The target is a colicin immunity domain-containing protein from Streptomycetaceae, and the sequence shown may be a single domain of it. Its binding site is largely helical, with an adjoining loop, and combines hydrophobic side chains with several acidic ones.

Target sequence: MDTRIEPFLIIASAMLQRRIKAPEFETVFLALFRGPAGEIRGDAGDAVSRLFSAVDSYCADPELRDDHDLDEQSLRLEVARFIERVKEIYGL

The binder is a nanobody of 115 residues, numbered sequentially along the chain rather than by an antibody scheme.

Starting sequence: EVQLVESGGGLVQAGESLRLSCAASGSIDGYILLGWYRQPPGKQREGVAAIKVRGRLLYAESVKGRFAISKANAKNTVYLQMNSLRPEDTAVYYCKVNLGLREYWGQGTQVTVSS

Modelled complex:
């Protein structure tokens, strides 16, 4: 397992457990993505990139969301899919 | 610590244009969101326009096609071009910058659109 994925799993689990909210998740995810963990390649890198696309589509302000933007519930669904995909990749 | 100062508000007639500026006292590099919000008289503050980290632009439906948000990185400044103004655009307009976990707001600038 590429251990650089672990920080993403930690914050993803915290989001699903409602220990952090979507704005906190967005902030920390983007900080991690800018660092070494954002350089993961292969299927795991593709999973992180898909989660980035979901974060980029997330909008906290209902007035600014269009039909294709994500609210917190929809972002949480994408976070759950990320965890499932990473477990599949590494046989967990 | 970042301070934000809005300018460019005023009284205009319906159909006219205004350009708002938001000057930041320090670097806004590494922003999560740059945004303009407004508070109409007697109403809650609402989002108007925003720039997300990779330059994606967001607009409230009521302003699409009339307002344009932009930034000048070298000047640490965010702009809101407001065209075809309507009386319902009357509000105090606030600049917001999210840097990391911190949220910074300006003091606001009044925009009044008369018919």
């Amino acid at each position: 397992m590429d251990t650089r994925i672990e920080p993403f799993l930690i914050i993803a689990s915290a989001m699903l457990q409602r220990r952090i909210k979507a704005p906190e998740f967005e902030t920390v995810f983007l900080a991690l993505f800018r660092g070494p963990a954002g350089e993961i390649r292969g299927d795991a890198g593709d999973a992180v990139s898909r989660l980035f696309s979901a974060v980029d589509s997330y909008c906290a302000d209902p007035e600014l969301r269009d039909d294709h933007d994500l609210d917190e519930q929809s972002l949480r669904l994408e976070v759950a899919r990320f965890i499932e995909r990473v477990k599949e990749i590494y046989g967990l | 610590e970042v301070q934000l100062v809005e300018s460019g508000g005023g009284l205009v007639q319906a159909g006219e244009s205004l350009r708002l500026s938001c000057a930041a006292s320090g670097s806004i590099d590494g922003y999560i969101l740059l945004g303009w919000y407004r508070q109409p008289p007697g109403k809650q503050r609402e989002g108007v326009a925003a720039i997300k980290v990779r330059g994606r632009l967001l607009y409230a439906e009521s302003v699409k096609g009339r307002f344009a948000i932009s930034k000048a990185n070298a000047k640490n400044t965010v702009y809101l071009q407001m065209n075809s103004l309507r009386p319902e655009d009357t509000a105090v307009y606030y600049c917001k910058v999210n840097l990391g976990l911190r949220e910074y707001w300006g003091q606001g600038t009044q925009v009044t659109v008369s018919s």

Nothing here has been measured: both the structures and the effects on binding are computed predictions. Every substitution is in the nanobody. Each mutant is built from and compared with the reference, the best design up to that point.

## Mutant 1: position 56

The prediction is that R56→Y greatly weakens binding. In the reference, this CDR2 arginine forms a salt bridge with target D69 and a hydrogen bond to the backbone of target D56. The mutant cannot be placed reliably on the target. Tyrosine has no positive charge to pair with an aspartate, which plausibly contributes to the loss.

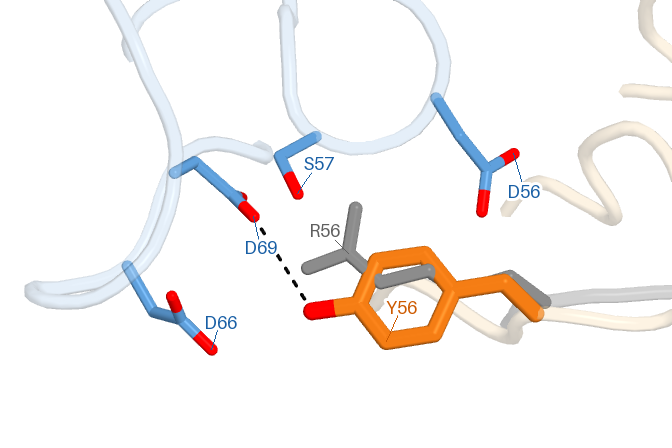
R56→Y beside target D56, S57, D66 and D69, with the old side chain in gray, the new one in orange and target residues in blue. The close-ups each come from a single predicted structure, whose polar contacts are dashed; the text counts only contacts that most of the models share.

## Mutant 2: positions 30, 52 and 101

G30→W + K52→G + L101→Q is predicted to weaken binding sharply. In the reference, G30 of CDR1 grazes target R34, and L101 of CDR3 rests on target T27. K52 of CDR2 forms a salt bridge with target E26 and a hydrogen bond to the backbone of target Y58. No dependable complex emerges for the mutant. Glycine can make neither of the lysine's bonds, but the added bulk at 30 or polarity at 101 could also be responsible.

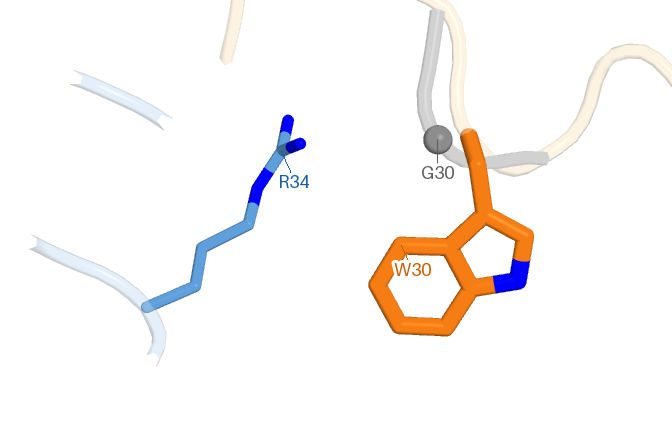
G30→W near target R34, with the mutant superimposed on the reference pose.

## Mutant 3: positions 30 and 56

Under G30→P + R56→S, the modelled interface becomes much weaker. The binding mode is left uncertain. Serine is uncharged and too short to replace the arginine's link to target D69, while proline restricts the CDR1 backbone near target R34. The first mutant shows that replacing R56 can be enough for such a loss, so the proline's effect is unknown.

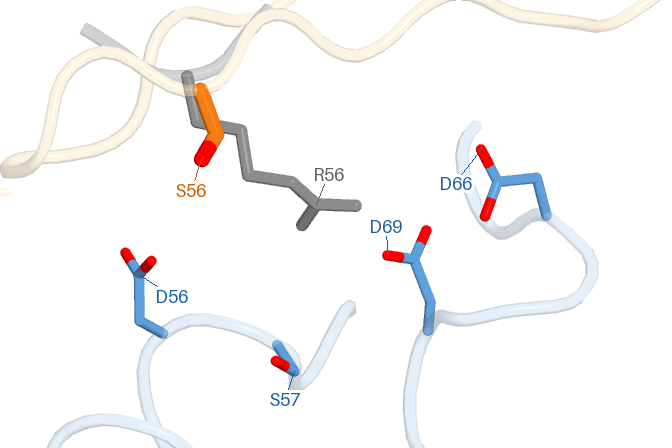
R56→S with target D56, S57, D66 and D69.

## Mutant 4: positions 30, 32 and 54

The model suggests that G30→T + I32→V + R54→D leaves affinity far lower than before. In the reference, I32 of CDR1 lies against target E26 and L30, and R54 of CDR2 against target F52. The mutant finds no convincing orientation. Aspartate brings a negative charge to an acidic site and offers little surface to a phenyl ring, making it a reasonable suspect among the three changes.

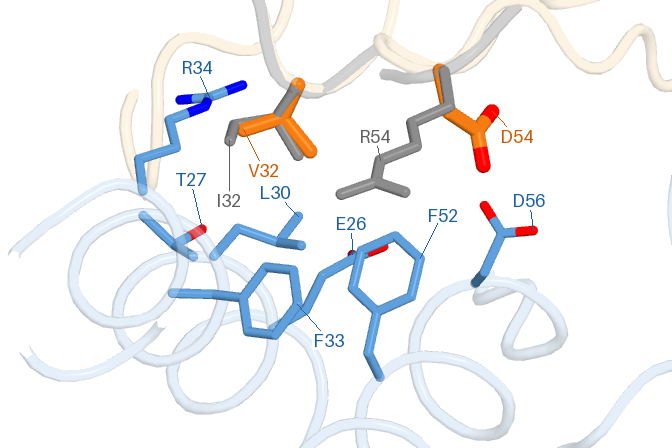
I32→V and R54→D, superimposed on the reference pose, near target E26, L30, F52 and D56.

## Mutant 5: positions 32 and 53

The expectation is that I32→V + V53→A strengthens binding. V32 keeps the contact with target E26 and touches target T27 in place of L30. In CDR2, V53 lies against target L30, whereas A53 only brushes target L30 and R34. Smaller side chains may let the loops settle more comfortably on the helix, although the contacts do not clearly explain the gain. This mutant becomes the reference.

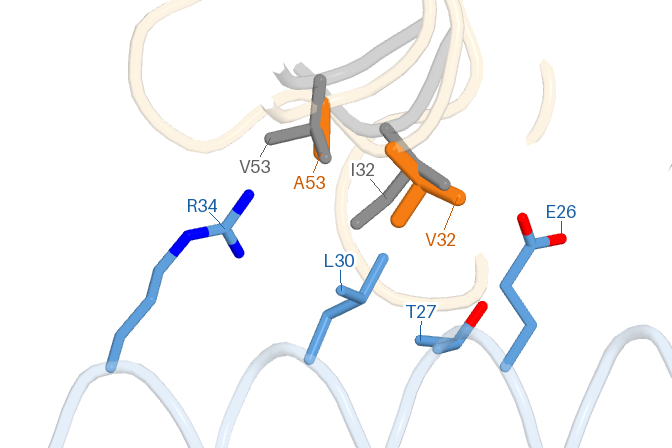
I32→V and V53→A facing target E26, T27, L30 and R34.

## Mutant 6: position 30

G30→N has essentially no effect on predicted binding. Like the glycine, the asparagine makes only glancing contact with target R34. The position evidently has room for a modest polar side chain but gains nothing from it here. The reference keeps G30.

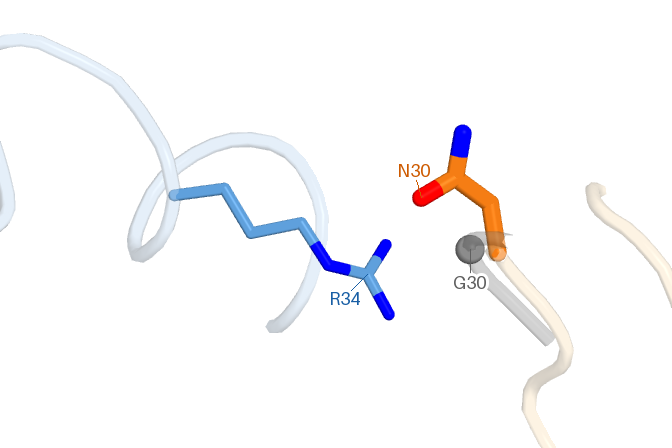
G30→N next to target R34.

## Mutant 7: positions 52 and 56

Under K52→H + R56→N, the computed interface becomes far weaker. In the reference, both basic side chains lie against target D56 while forming their salt bridges to target E26 and D69. The mutant has no well-defined placement. Histidine and asparagine can donate hydrogen bonds, but they are shorter and mostly or wholly neutral, so polarity alone seems a poor substitute.

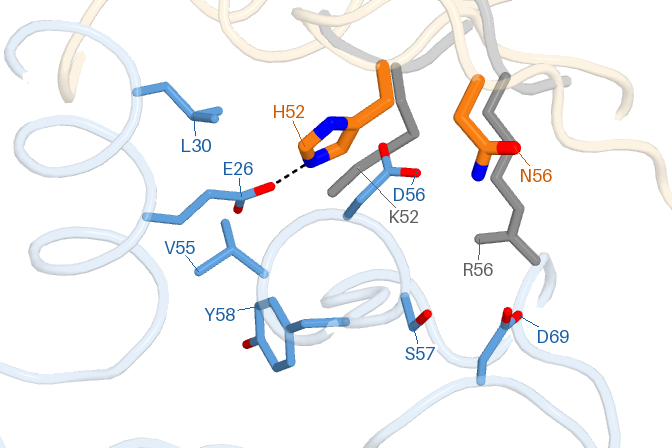
K52→H and R56→N among target E26, D56, Y58 and D69.

## Mutant 8: positions 30, 56 and 58

The model suggests that G30→A + R56→K + L58→P leaves affinity much lower. L58 of CDR2 lies against target C59 in the reference, but the mutant's contacts cannot be assigned with confidence. Lysine preserves the charge at 56 without arginine's array of hydrogen-bond donors, and proline may distort the strand at 58. These effects cannot be separated from each other or from the alanine near target R34.

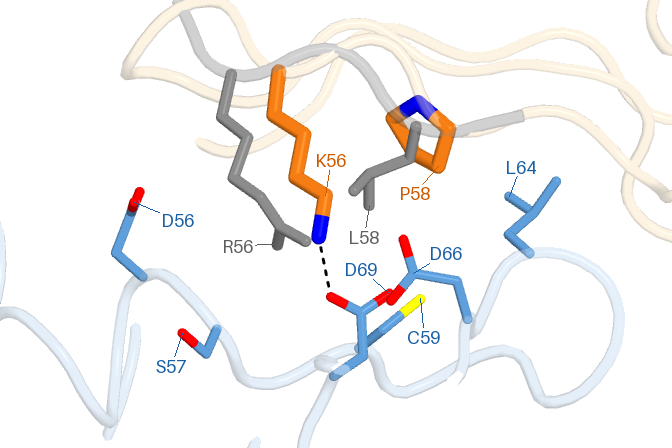
R56→K and L58→P with target D56, C59, L64 and D69.

## Mutant 9: positions 52, 53 and 58

The prediction is that K52→I + A53→W + L58→Y weakens binding severely. No trustworthy arrangement of the two proteins results. Isoleucine cannot pair with target E26, and large rings replace the smaller side chains beside target L30 and C59. Lost charge, crowding or both could account for the outcome.

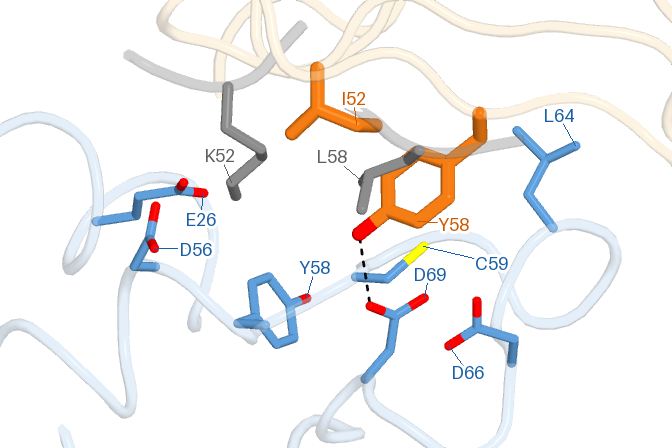
L58→Y and K52→I near target E26, D56, Y58 and C59.

## Mutant 10: positions 30, 98 and 101

G30→N + N98→K + L101→F is predicted to improve binding. In CDR3, L101 contacts only target T27, while F101 spreads across target E24, T27 and V28. K98 just reaches target P23 and T27, where N98 has no persistent contact. N30 now makes a backbone hydrogen bond to target R34, and the nanobody's R54 gains contact with target D56.

Because G30→N alone is neutral, the gain probably involves CDR3. The broad phenyl ring is an attractive explanation, though it is not tested alone. All three substitutions enter the reference.

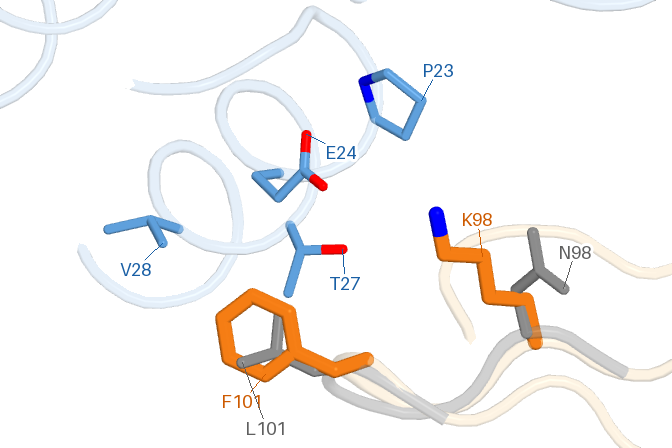
L101→F and N98→K facing target P23, E24, T27 and V28.

## Mutant 11: position 54

Under R54→Y, the predicted interface becomes stronger. The arginine contacts target F52 and D56, whereas the tyrosine lies against target L30, F33 and F52. An aromatic ring appears to suit this hydrophobic cluster better than a flexible, charged chain does. As the only change, it can take the credit, and Y54 is carried forward.

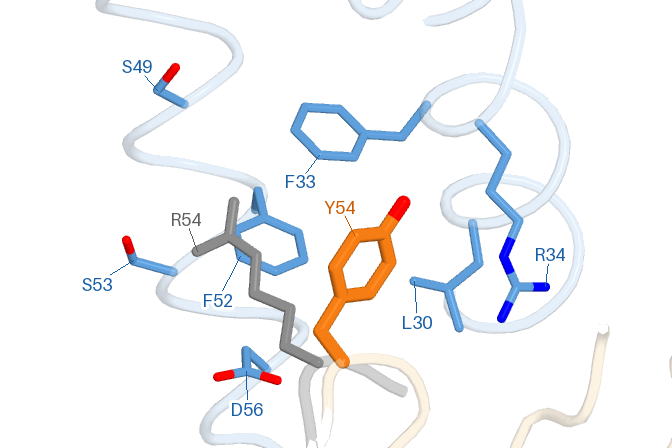
R54→Y with target L30, F33, F52 and D56.

## Mutant 12: position 32

The model suggests that V32→I leaves affinity about where it was. In this background, both side chains contact target E26 and L30. The nanobody's K98 gains a hydrogen bond to the backbone of target P23, while its K52 and R56 lose packing against target D56, and its A53 against target L30. Either branched side chain seems acceptable, which hints that V53→A matters more in the fifth mutant, although the backgrounds differ. V32 stays.

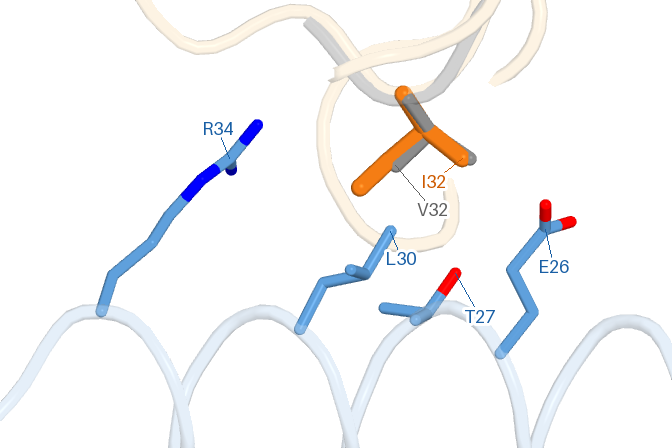
V32→I beside target E26, T27, L30 and R34.

## Mutant 13: positions 56 and 100

The expectation is that R56→L + G100→E greatly weakens binding. G100 of CDR3 makes a backbone hydrogen bond to target T27 in the reference, but the mutant's position on the target is unresolved. Leucine can form neither of the arginine's polar links, and glutamate adds negative charge near an acidic helix. Earlier results at 56 suggest that the leucine could be sufficient.

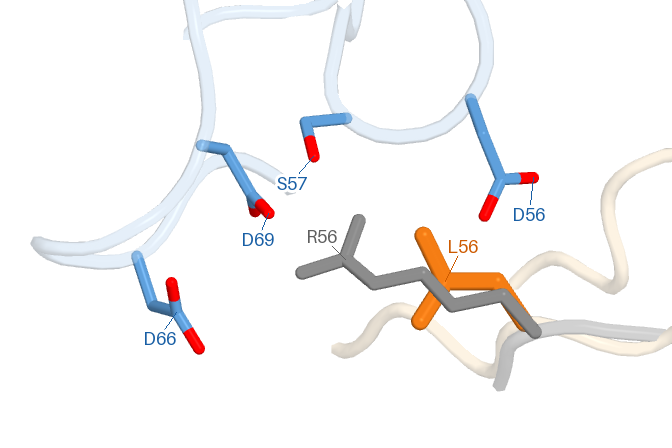
R56→L near target D56, S57, D66 and D69.

## Mutant 14: positions 31, 59 and 100

Y31→L + Y59→L + G100→A is predicted to weaken binding. L31 in CDR1 and A100 preserve the backbone hydrogen bonds to target R34 and T27, respectively. In CDR2, Y59 skims target E63 and L64, while L59 skims only the latter.

The larger changes are indirect. The nanobody's K52 trades packing on target D56 for hydrogen bonds to the backbone of target V55 and D56. Its R56 gains contact with target S57 but loses the hydrogen bond to target D56, and its A53 loses packing on target L30. A shifted CDR2 may explain the decline, though no single substitution can be blamed. The reference is retained.

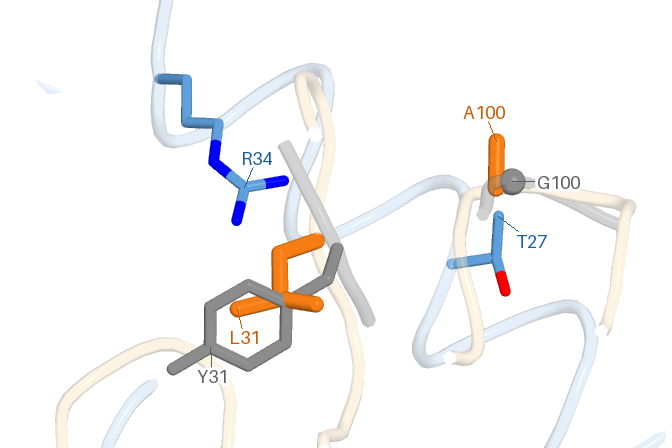
Y31→L and G100→A with target T27 and R34.

## Mutant 15: positions 54 and 56

Under Y54→H + R56→K, the modelled interface becomes much weaker. The smaller, more polar histidine keeps contact with target F52 but loses target L30 and F33. Lysine retains the salt bridge to target D69 and the packing on target D56, but not the hydrogen bond to that residue's backbone. Each conservative change thus does only part of the original job, and either may contribute.

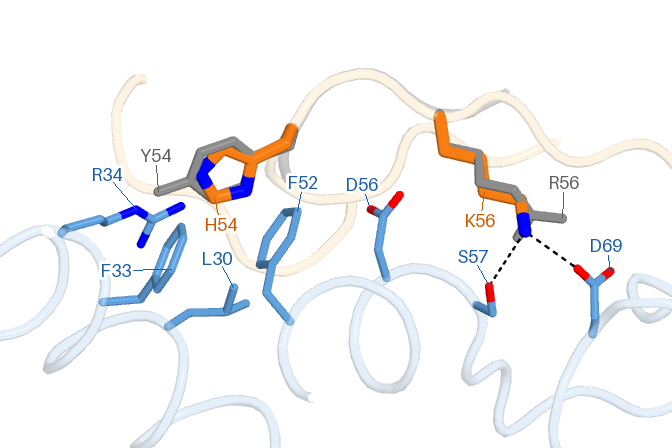
Y54→H and R56→K among target L30, F33, F52, D56 and D69.

## Mutant 16: positions 98 and 100

The model suggests that K98→Y + G100→K leaves affinity roughly unchanged. Y98 rests on target P23, which the lysine only grazes, while K100 loses the glycine's hydrogen bond to target T27. Elsewhere in the nanobody, V32 gains contact with target T27, Y31 loses its bond to target R34, and framework E46 comes close to the like-charged target E63. Gains and losses may cancel, and neither substitution is kept.

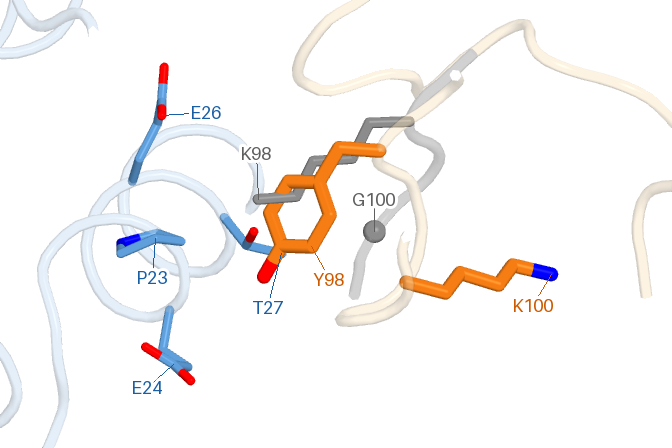
K98→Y and G100→K beside target P23, E24, E26 and T27.

## Mutant 17: positions 52, 59 and 98

The prediction is that K52→Y + Y59→H + K98→R weakens binding sharply. The mutant yields no reliable complex. In the reference, Y59 and K98 touch the target only lightly, whereas K52 engages target E26, D56 and Y58. Losing its salt bridge is the likeliest cause, although K52 is never replaced alone.

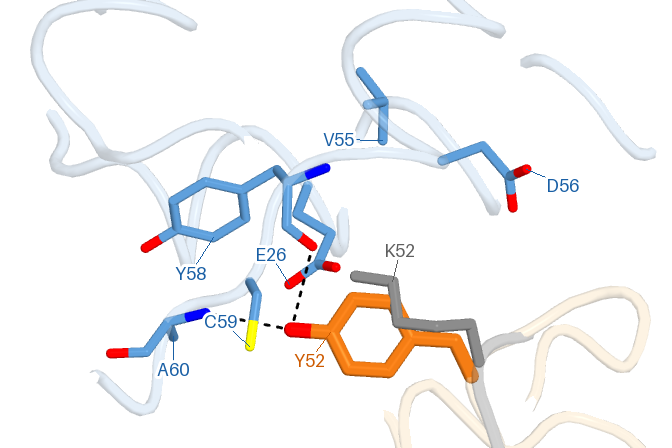
K52→Y with target E26, D56, Y58 and C59.

## Mutant 18: positions 53, 58 and 59

A53→P + L58→A + Y59→H is predicted to weaken binding greatly. The alanine's packing on target L30 gives way to faint proline contacts with target L30 and R34. A58 loses the leucine's contact with target C59 and, like H59, merely brushes target L64. The nanobody's V32 and K52 also lose packing on target L30 and D56, respectively. The interface appears to loosen broadly, perhaps through a stiffer loop and a shortened side chain at 58.

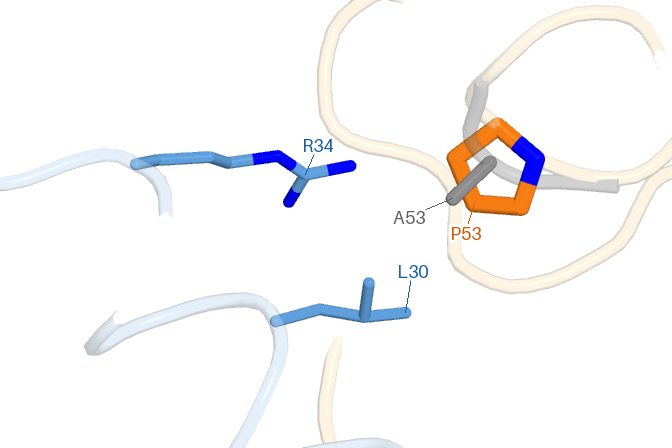
A53→P beside target L30 and R34.

## What the target favors

The best design is the eleventh mutant, which carries G30→N + I32→V + V53→A + R54→Y + N98→K + L101→F. It is predicted to bind far better than the starting nanobody, with a confidently modelled interface.

Final sequence: EVQLVESGGGLVQAGESLRLSCAASGSIDNYVLLGWYRQPPGKQREGVAAIKAYGRLLYAESVKGRFAISKANAKNTVYLQMNSLRPEDTAVYYCKVKLGFREYWGQGTQVTVSS

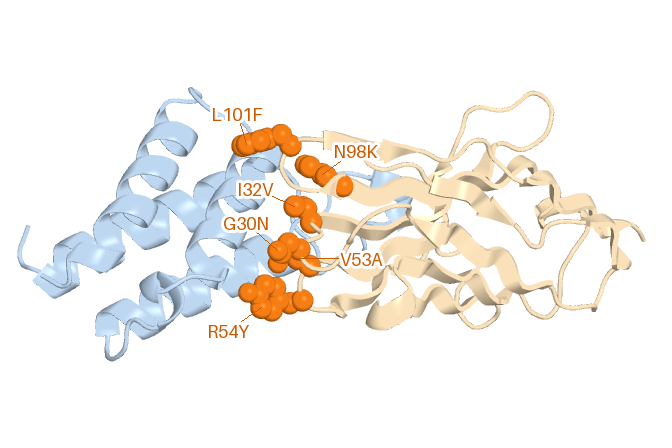
The final complex, with the target in pale blue, the nanobody in pale orange and side chains that differ from the start as orange spheres.

The predictions favor two long, basic side chains in CDR2: K52 for target E26 and the backbone of target Y58, and R56 for target D69 and the backbone of target D56. Every mutant replacing either fares far worse, although only R56→Y is tested alone.

Around these charges, the predictions favor fitted hydrophobic contacts. The clearest case is tyrosine at 54, covering target L30, F33 and F52. With less direct support, they favor phenylalanine at 101 against target E24, T27 and V28, alanine at 53 beside target L30, and leucine at 58 against target C59. Position 32 accepts valine or isoleucine, and 30 accepts glycine or asparagine. Backbone hydrogen bonds from CDR1 to target R34 and from G100 to target T27 complete the interface, along with bonds from framework Y37 and G47 to target D61 and E63, though these are not tested individually.

The main thing to avoid is removing or shortening the basic side chains at 52 and 56. Prolines in the contacting loops, added acidic residues and bulky rings at 30, 53 or 58 also warrant caution, since they appear only in mutants with much weaker predicted binding, though always alongside other substitutions.